Side chains at the interface of a minibinder and a FabA-like domain

The target is a FabA-like domain protein from Paenibacillaceae, with this sequence: MSHNPDAGRSRSPDEIAALLPHQYPFRFVDEVTRYEPGQRLEARFRPELLRPMYGYAQTVPSTVMIEGLAQAAVLFVQLETKPLAPGEIPLLGKAEASVRREASWREPLLYDIRPIRMTCSQAILSGTMSGADGGVLATATLCVAVAEGAGDERSGP

The starting design is a minibinder of 94 residues: SDRKIKASYRDPPKPKNGVLIFAGIREEGDNNVAIANVFRNKELIKEVEIPVAPLSEKIELPRQDAWVEEEDGVDYLIVEVRYNGKLKTYRVKL

Folding the sequences together gives this model.
């Protein structure tokens, strides 16, 4: 018998970097603020730190918002499954999103990821992005393949 | 007022020749519009919007729906969508 000491524990940028292959400036999750195994993941993203790369953009592009939701979904799947073997990656196969507005660069963004259906090979998740005022900016359905994937090794050395 | 966006994601984004792309298809007016943000060497270099099909058309995204090809020293963004059983390809000079 044991308690799960990690339930509800926030996760720092370094811990997230160990779970996502994305690197600065293309990592759009700064912190996991809550993780309830089997039920949900809450995460945070502060886009202001990326502003210099987007010099002329007035708002956070909707493609970045959707990618952030996808990254948060991948984090949930990674936490729900066994660690991937070297060379294995989760595959995001599809996202369908509804964007109410693009985020301001100065507002912190909150992700809420919840499983709709998880099997040994596939996860379907809902994601919600909220802005600083608590209003929903975007929702998405995300499909992540949970695979023991191996790259195609037929291309010789 | 909500804007609907579909995206087919593949393996996590990997730079190719220093280029990275985030892309999707957005419903806008009477059209499905391919949108993309293209980065070179970690900087946004291009925002792309291309009408690719009337909104009345049912579209599907192939597994790899956006990438970069080089021809004669020039990079192009390639966008592909499928509708009416046919693959449609669009090229944008970067």
């Amino acid at each position: 018998m044991s308690h799960n000491p990690d339930a509800g524990r926030s996760r720092s940028p370094d811990e997230i970097a160990a779970l996502l292959p994305h690197q600065y400036p293309f990592r759009f999750v700064d912190e996991v603020t809550r993780y309830e195994p089997g039920q949900r993941l809450e995460a945070r993203f502060r886009p202001e730190l990326l502003r210099p790369m987007y010099g002329y953009a007035q708002t956070v592009p909707s493609t970045v918002m959707i990618e952030g939701l996808a990254q948060a979904a991948v984090l949930f799947v990674q936490l729900e499954t066994k660690p991937l073997a070297p060379g294995e990656i989760p595959l995001l196969g599809k996202a369908e999103a509804s964007v109410r507005r693009e985020a301001s660069w100065r507002e912190p963004l909150l992700y809420d990821i919840r499983p709709i259906r998880m099997t040994c090979s596939q996860a379907i998740l809902s994601g919600t992005m909220s802005g600083a005022d608590g209003g929903v900016l975007a929702t998405a359905t995300l499909c992540v393949a949970v695979a023991e994937g191996a790259g195609d090794e037929r291309s010789g050395p | 007022s909500d804007r609907k966006i579909k995206a087919s994601y593949r393996d996590p984004p990997k730079p190719k020749n220093g280029v990275l792309i985030f892309a999707g298809i957005r419903e806008e007016g009477d059209n499905n519009v391919a949108i993309a943000n293209v980065f070179r060497n970690k900087e946004l270099i291009k925002e792309v919007e291309i009408p690719v099909a009337p909104l009345s058309e049912k579209i599907e995204l192939p597994r790899q729906d956006a990438w970069v090809e080089e021809e004669d020293g020039v990079d192009y963004l390639i966008v592909e969508v499928r509708y009416n059983g046919k693959l449609k390809t669009y090229r944008v000079k970067l």

The site combines an exposed strand edge with a neighbouring surface of helices and loops. The binder's first strand pairs with that edge, with backbone hydrogen bonds from Arg3, Ile5 and Ala7 to target Val99, Ala97 and Ala95. Its second and third strands cover target Phe26, Phe28 and the helix bearing Thr63 and Glu67, while its fourth strand meets target Met53 and Tyr54.

Nothing here has been measured: structures and outcomes alike come from computational prediction. Each step mutates the best binder so far, called the incumbent, and its mutations are carried forward only if the variant is superior by the score.

Step 1 changes arginine 3 to glutamine. The arginine, in the first strand, makes a backbone hydrogen bond with target Val99. The modelled interaction gets stronger, and the variant becomes the incumbent. Gln3 keeps that bond, and binder Ser8 gains a hydrogen bond to the backbone of target Gly93. The paired strands may settle together better, though the contact at position 3 does not itself explain the gain.

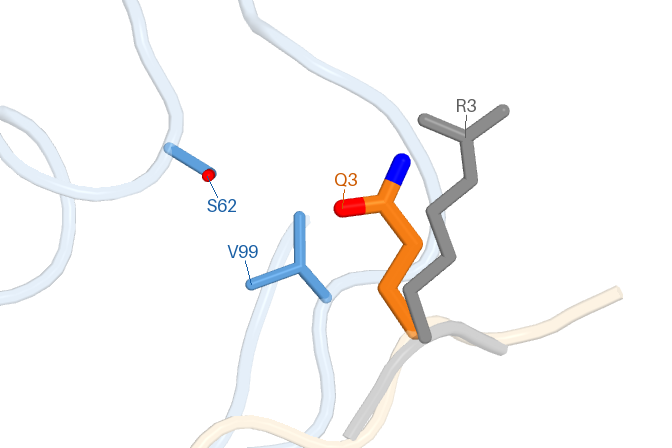
Arginine 3 to glutamine beside target Ser62 and Val99, with the old side chain gray, the new one orange and target residues blue. The close-ups each come from a single predicted structure, whose polar contacts are dashed; only those that persist from model to model count as bonds in the text.

Step 2 changes asparagine 37 to lysine. From the third strand, the asparagine rests against target Pro61 and hydrogen bonds to target Thr63. The predicted loss is large, and the binder can no longer be placed reliably. A short, neutral amide probably suits the threonine hydroxyl, whereas lysine brings extra length and a charge that is costly to bury.

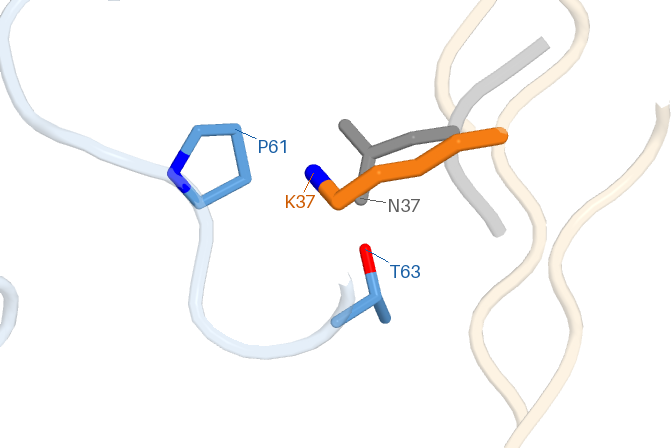
Asparagine 37 to lysine, laid onto the earlier pose, with target Pro61 and Thr63.

Step 3 combines glutamine 3 to leucine, alanine 7 to aspartate and isoleucine 35 to histidine. Gln3 and Ala7 pair with the target strand, and Ile35 touches target Thr63. The set is predicted to be severely damaging, and no dependable arrangement of the complex emerges. Polar groups replacing nonpolar ones at 7 and 35 are plausible causes, but the mutations cannot be judged separately.

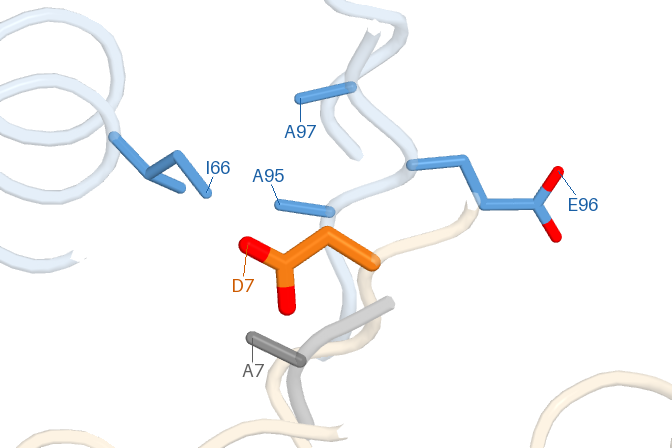
Alanine 7 to aspartate, laid onto the earlier pose, with target Ile66, Ala95, Glu96 and Ala97.

Step 4 takes alanine 7 to phenylalanine, phenylalanine 22 to histidine and leucine 44 to methionine. Ala7 pairs with target Ala95; Phe22 lies against target Phe26, Phe28, Val64 and Glu67; Leu44 bonds to the backbone of target Met53 and touches target Tyr54. The modelled interaction gets much weaker, leaving the binder's position uncertain. Histidine may be too polar for its largely hydrophobic surroundings, although either other mutation could contribute.

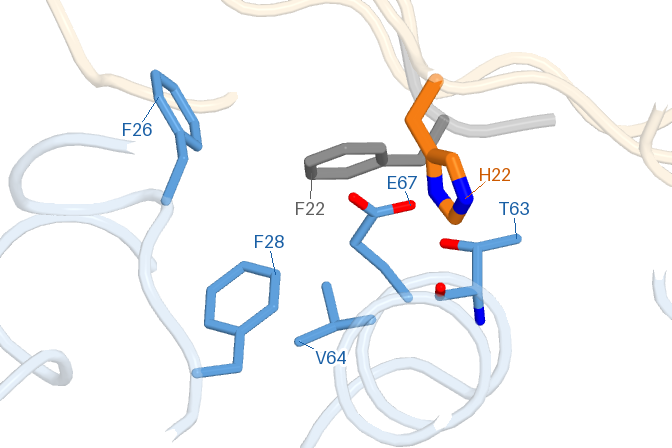
Phenylalanine 22 to histidine, laid onto the earlier pose, with target Phe26, Phe28, Thr63, Val64 and Glu67.

Step 5 changes lysine 4 to glycine, leucine 20 to lysine and leucine 44 to tyrosine. The old side chains touch target Ser98, Phe26 and Tyr54, respectively. This variant is far inferior by the score. Tyr44 keeps the leucine's contacts and adds target Ala57 and Pro61, and Lys20 still meets target Phe26. Gly4, however, only grazes the target strand, binder Ser8 and Tyr9 lose hydrogen bonds to target Gly93, and binder Pro12 leaves target Pro21. Flexible glycine may loosen the strand, and lysine is probably a poorer cover for an aromatic ring.

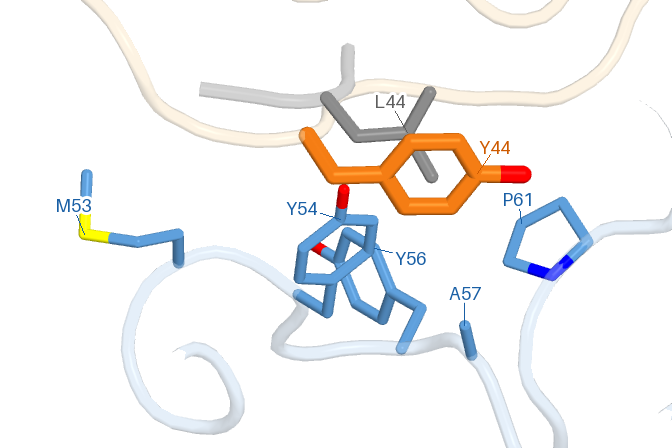
Leucine 44 to tyrosine among target Met53, Tyr54, Tyr56, Ala57 and Pro61.

Step 6 pairs serine 8 to tryptophan with arginine 10 to isoleucine. The serine hydrogen bonds to target Gly93, while the loop arginine skims target Leu91 and Leu92. The result is a predicted loss. Ile10 now meets target Glu67 and Leu92, but Trp8 hardly reaches target Gly93, and binder Pro12 loses contact with target Ile89. The new packing may not repay the lost interactions.

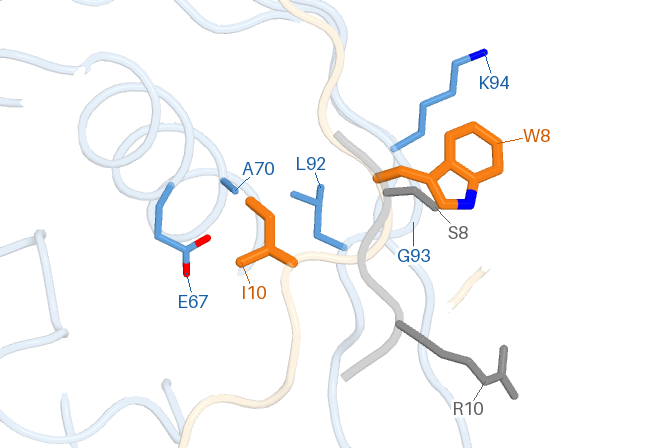
Arginine 10 to isoleucine and serine 8 to tryptophan, with the old binder laid onto the new pose, near target Glu67, Ala70, Leu92, Gly93 and Lys94.

Step 7 changes arginine 26 to lysine and glutamate 43 to phenylalanine. Binder Arg26 has no lasting contact with the target, and Glu43, in the fourth strand, only brushes target Met53. The pair is predicted to be advantageous, and both mutations enter the incumbent. Phe43 lies against target Met53, while Lys26 remains without a steady partner. Aromatic rings pack well against methionine, making Phe43 the likelier contributor, though it is not tested alone.

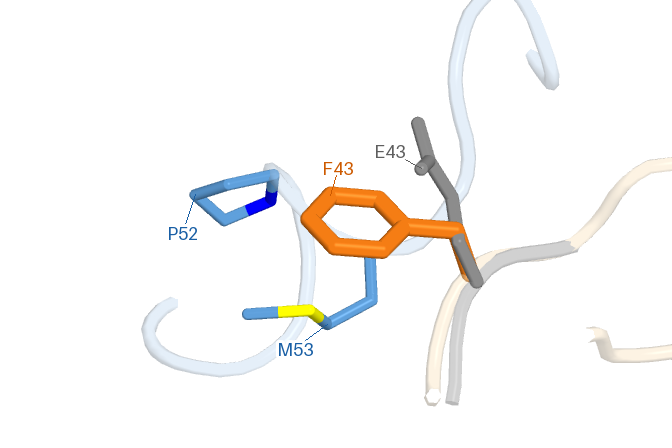
Glutamate 43 to phenylalanine beside target Pro52 and Met53.

Step 8 combines alanine 7 to valine, phenylalanine 22 to leucine and leucine 61 to aspartate. Ala7 offers only its backbone bond, Phe22 spans target Phe26, Phe28, Val64 and Glu67, and the loop residue Leu61 scarcely meets target Lys94. There is a predicted gain, and all three are carried forward. Val7 adds contact with target Ile66, Leu22 sits against target Thr63, Val64 and Glu67, and Asp61 forms a salt bridge with target Lys94. Binder Pro12 shifts from target Pro21 to Leu91, and binder Pro15 reaches target Phe26. Closer packing on the helix and the new charge pair may both help.

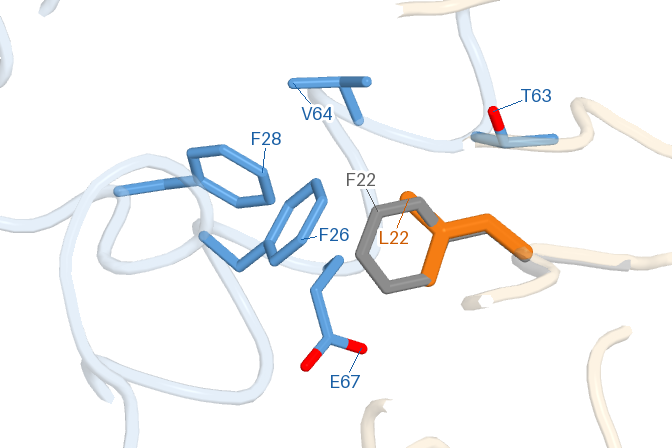
Phenylalanine 22 to leucine among target Phe26, Phe28, Thr63, Val64 and Glu67.

Step 9 takes glutamine 3 to phenylalanine and lysine 42 to leucine. Gln3 pairs with target Val99, and Lys42, in a loop, leans on target Pro25. The modelled interaction gets weaker. Both contacts survive, and Phe3 adds packing against target Ser62 and Val99, so the contacts do not explain the loss.

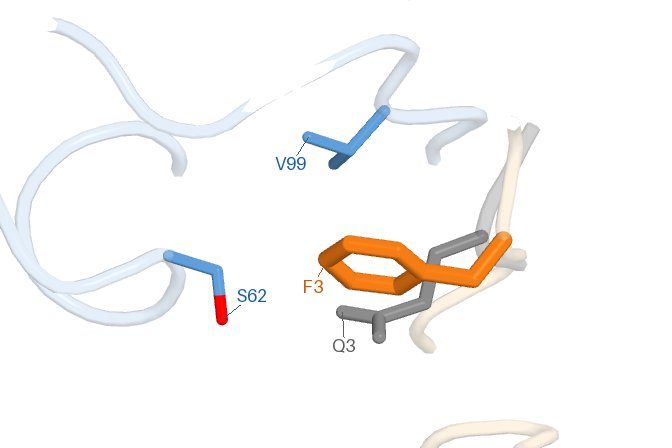
Glutamine 3 to phenylalanine beside target Ser62 and Val99.

Step 10 changes proline 12 to valine, leucine 22 to lysine and glutamate 47 to valine. Pro12 touches target Leu91, Leu22 sits on the target helix, and Glu47 grazes target Ala57. A large predicted loss follows, with no trustworthy placement of the binder. Burying a charge at 22 is a reasonable suspect, even with target Glu67 nearby, and removing the proline may also slacken its loop.

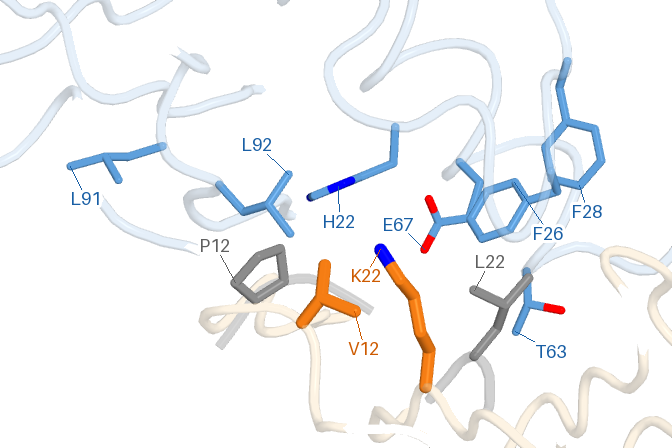
Leucine 22 to lysine and proline 12 to valine, with target His22, Phe26, Phe28, Thr63, Glu67, Leu91 and Leu92.

Step 11 changes glutamine 3 to methionine and valine 7 to alanine. Both old residues pair with the target strand, and Val7 also touches target Ile66. The mutations are predicted to be tolerated, with little overall change, so the incumbent stays. Met3 adds side-chain contact with target Val99, while Ala7 loses target Ile66. These effects may cancel, or both may be small.

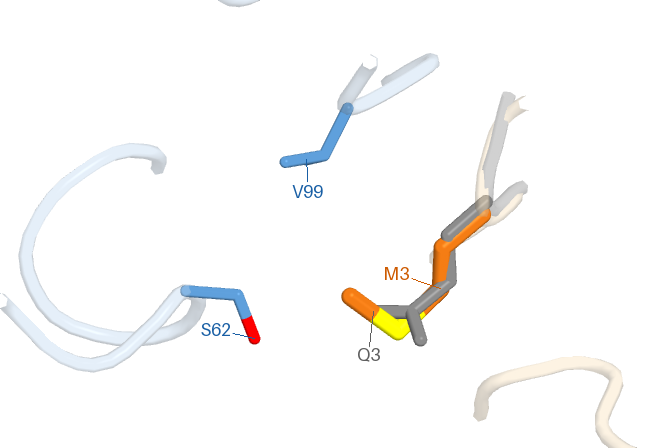
Glutamine 3 to methionine beside target Ser62 and Val99.

Step 12 changes leucine 22 to valine. The leucine reaches from the second strand to target Thr63, Val64 and Glu67. The mutation is predicted to be highly damaging. Val22 retains only target Thr63, and binder Pro12 leaves target Leu91. New hydrogen bonds from binder Gln3 and Ser8 to target Ser62 and Gly93 do not compensate, nor does binder Phe43 reaching target Pro52. Valine is hydrophobic but appears too short for a space that leucine or phenylalanine can fill.

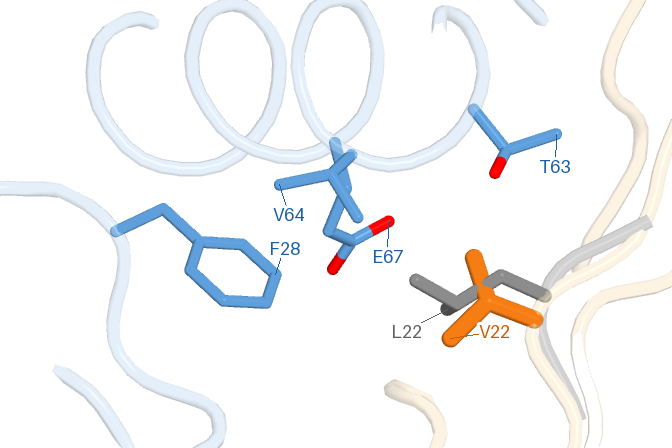
Leucine 22 to valine among target Phe28, Thr63, Val64 and Glu67.

Step 13 pairs isoleucine 5 to valine with phenylalanine 43 to lysine. Ile5 touches target Ile66 and pairs with target Ala97, while Phe43 covers target Met53. By the score, the variant is far inferior. Val5 keeps both contacts, but Lys43 hardly meets the methionine. Losing the ring probably matters, although the smaller side chain at 5 may also pack less snugly.

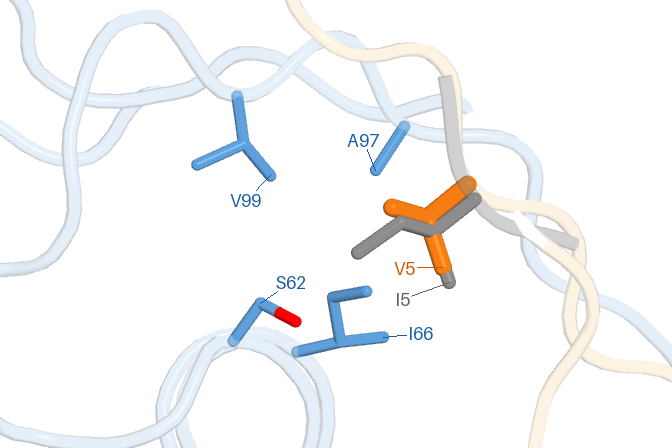
Isoleucine 5 to valine near target Ser62, Ile66, Ala97 and Val99.

Step 14 takes aspartate 2 to tryptophan and valine 7 to phenylalanine. Asp2 forms a salt bridge with target Arg100, and Val7 rests on target Ile66. The modelled interaction gets weaker. Trp2 spreads over target Ser98, Val99, Arg100, Val136 and Ala138, and Phe7 keeps the valine's contacts. Binder Tyr9 gains a hydrogen bond to target Glu67, and binder Pro12 moves from target Leu91 to Pro21 and His22. The lost charge pair, or extra bulk at 7, may outweigh the broader contact.

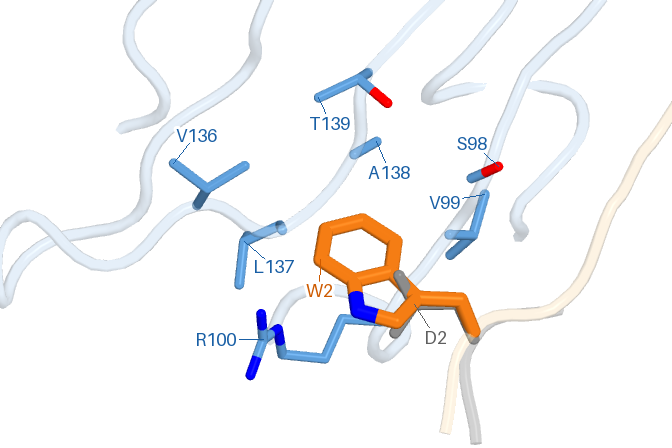
Aspartate 2 to tryptophan with target Ser98, Val99, Arg100, Val136, Leu137, Ala138 and Thr139.

Step 15 changes isoleucine 45 to tryptophan, at a fourth-strand position with no persistent target contact. The predicted effect is neutral, and the incumbent is retained. Trp45 finds no steady partner either, which suggests that bulk here adds little to the interface.

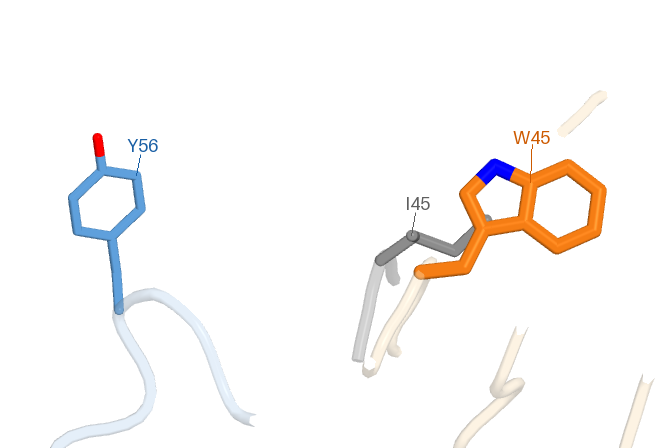
Isoleucine 45 to tryptophan, with target Tyr56.

Step 16 changes isoleucine 5 to glutamine and phenylalanine 39 to valine. Ile5 lies against target Ile66, and Phe39, in the third strand, meets target Phe26 and Tyr54. The predicted loss is severe, and the complex has no reliable geometry. Both mutations plausibly remove hydrophobic packing, one through polarity and the other through size, but their shares are unknown.

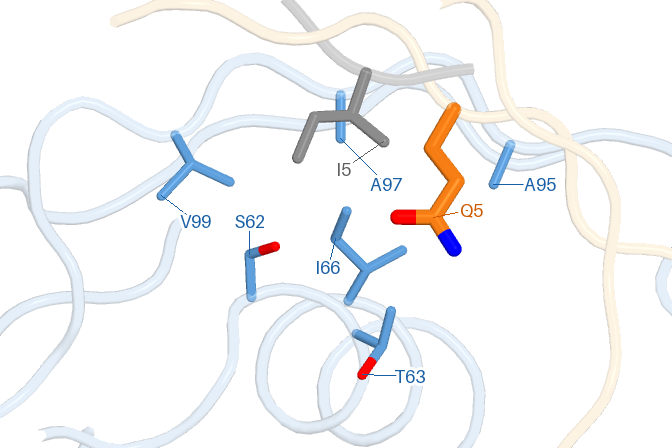
Isoleucine 5 to glutamine among target Ser62, Thr63, Ile66, Ala95, Ala97 and Val99.

Step 17 combines lysine 6 to histidine, phenylalanine 43 to valine and leucine 44 to valine. Lys6 touches target Glu96, Phe43 covers target Met53, and Leu44 bonds to that methionine's backbone while touching target Tyr54. The modelled interaction gets much weaker. His6 and Val44 keep their side-chain partners, both valines meet target Tyr56, and binder Lys42 reaches target Met53. Yet the ring contact and backbone bond to the methionine disappear, as does the salt bridge from binder Asp61 to target Lys94. The shorter valines may let the fourth strand slip.

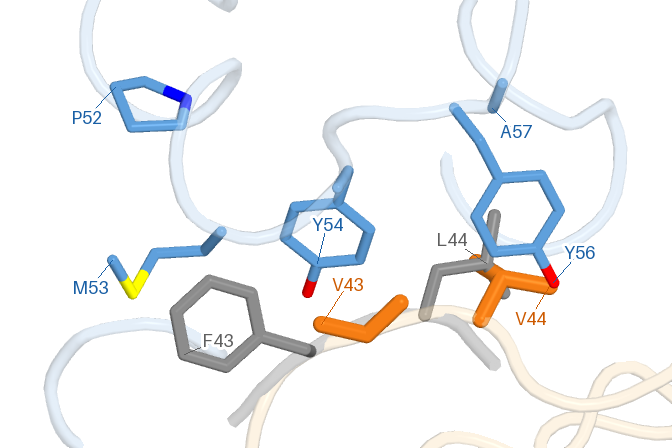
Leucine 44 to valine and phenylalanine 43 to valine, with target Pro52, Met53, Tyr54, Tyr56 and Ala57.

Step 18 changes valine 7 to alanine, tyrosine 9 to asparagine and lysine 16 to glutamate. Val7 touches target Ile66, Tyr9 makes a backbone hydrogen bond with target Gly93, and the loop residue Lys16 has no regular target partner. The variant is inferior by the score. Ala7 loses target Ile66, Asn9 trades the backbone bond for a hydrogen bond to target Glu67, and Glu16 stays unengaged. Since alanine is tolerated in step 11, albeit alongside another mutation, frayed strand pairing at 9 is a plausible cause.

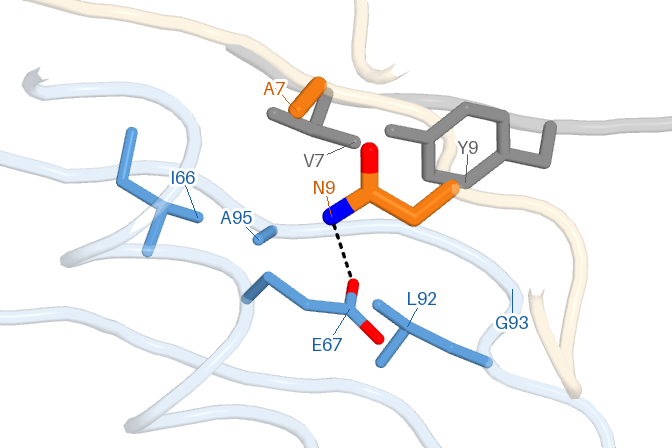
Valine 7 to alanine and tyrosine 9 to asparagine, with target Ile66, Glu67, Leu92, Gly93 and Ala95.

The best design overall is the incumbent from step 8, carrying Gln3, Val7, Leu22, Lys26, Phe43 and Asp61. It is far superior to the start by the score, and its interface is predicted with confidence.

Its sequence is: SDQKIKVSYRDPPKPKNGVLILAGIKEEGDNNVAIANVFRNKFLIKEVEIPVAPLSEKIEDPRQDAWVEEEDGVDYLIVEVRYNGKLKTYRVKL

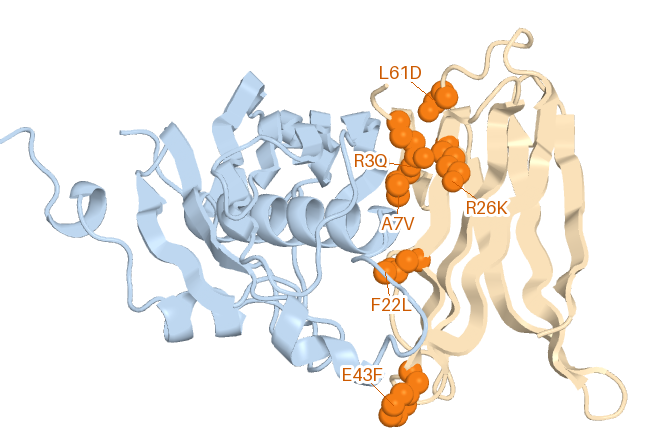
The whole final complex, with the target pale blue, the binder pale orange and side chains that differ from the start as orange spheres.

Against this target, the predictions favor a binder strand whose positions 3, 5, 7 and 9 pair with the backbone of target Val99, Ala97, Ala95 and Gly93, with aliphatic side chains at 5 and 7 facing target Ile66. On the target helix, they favor a hydrophobic residue with leucine's reach at binder position 22 and asparagine over lysine at 37. Single mutations support both choices, as they do glutamine over arginine at 3.

The remaining preferences rest on contacts and combined mutations. The favored design covers target Thr63 with Ile35, target Phe26 with Leu20 and Phe39, and target Met53 and Tyr54 with an aromatic ring at 43 and leucine at 44. Its aspartates at 2 and 61 complement target Arg100 and Lys94. The predictions argue against putting polar or charged groups into the hydrophobic contacts, shortening the side chains at 22, 39, 43 and 44, disturbing the strand pairing, and adding large rings merely to touch more surface.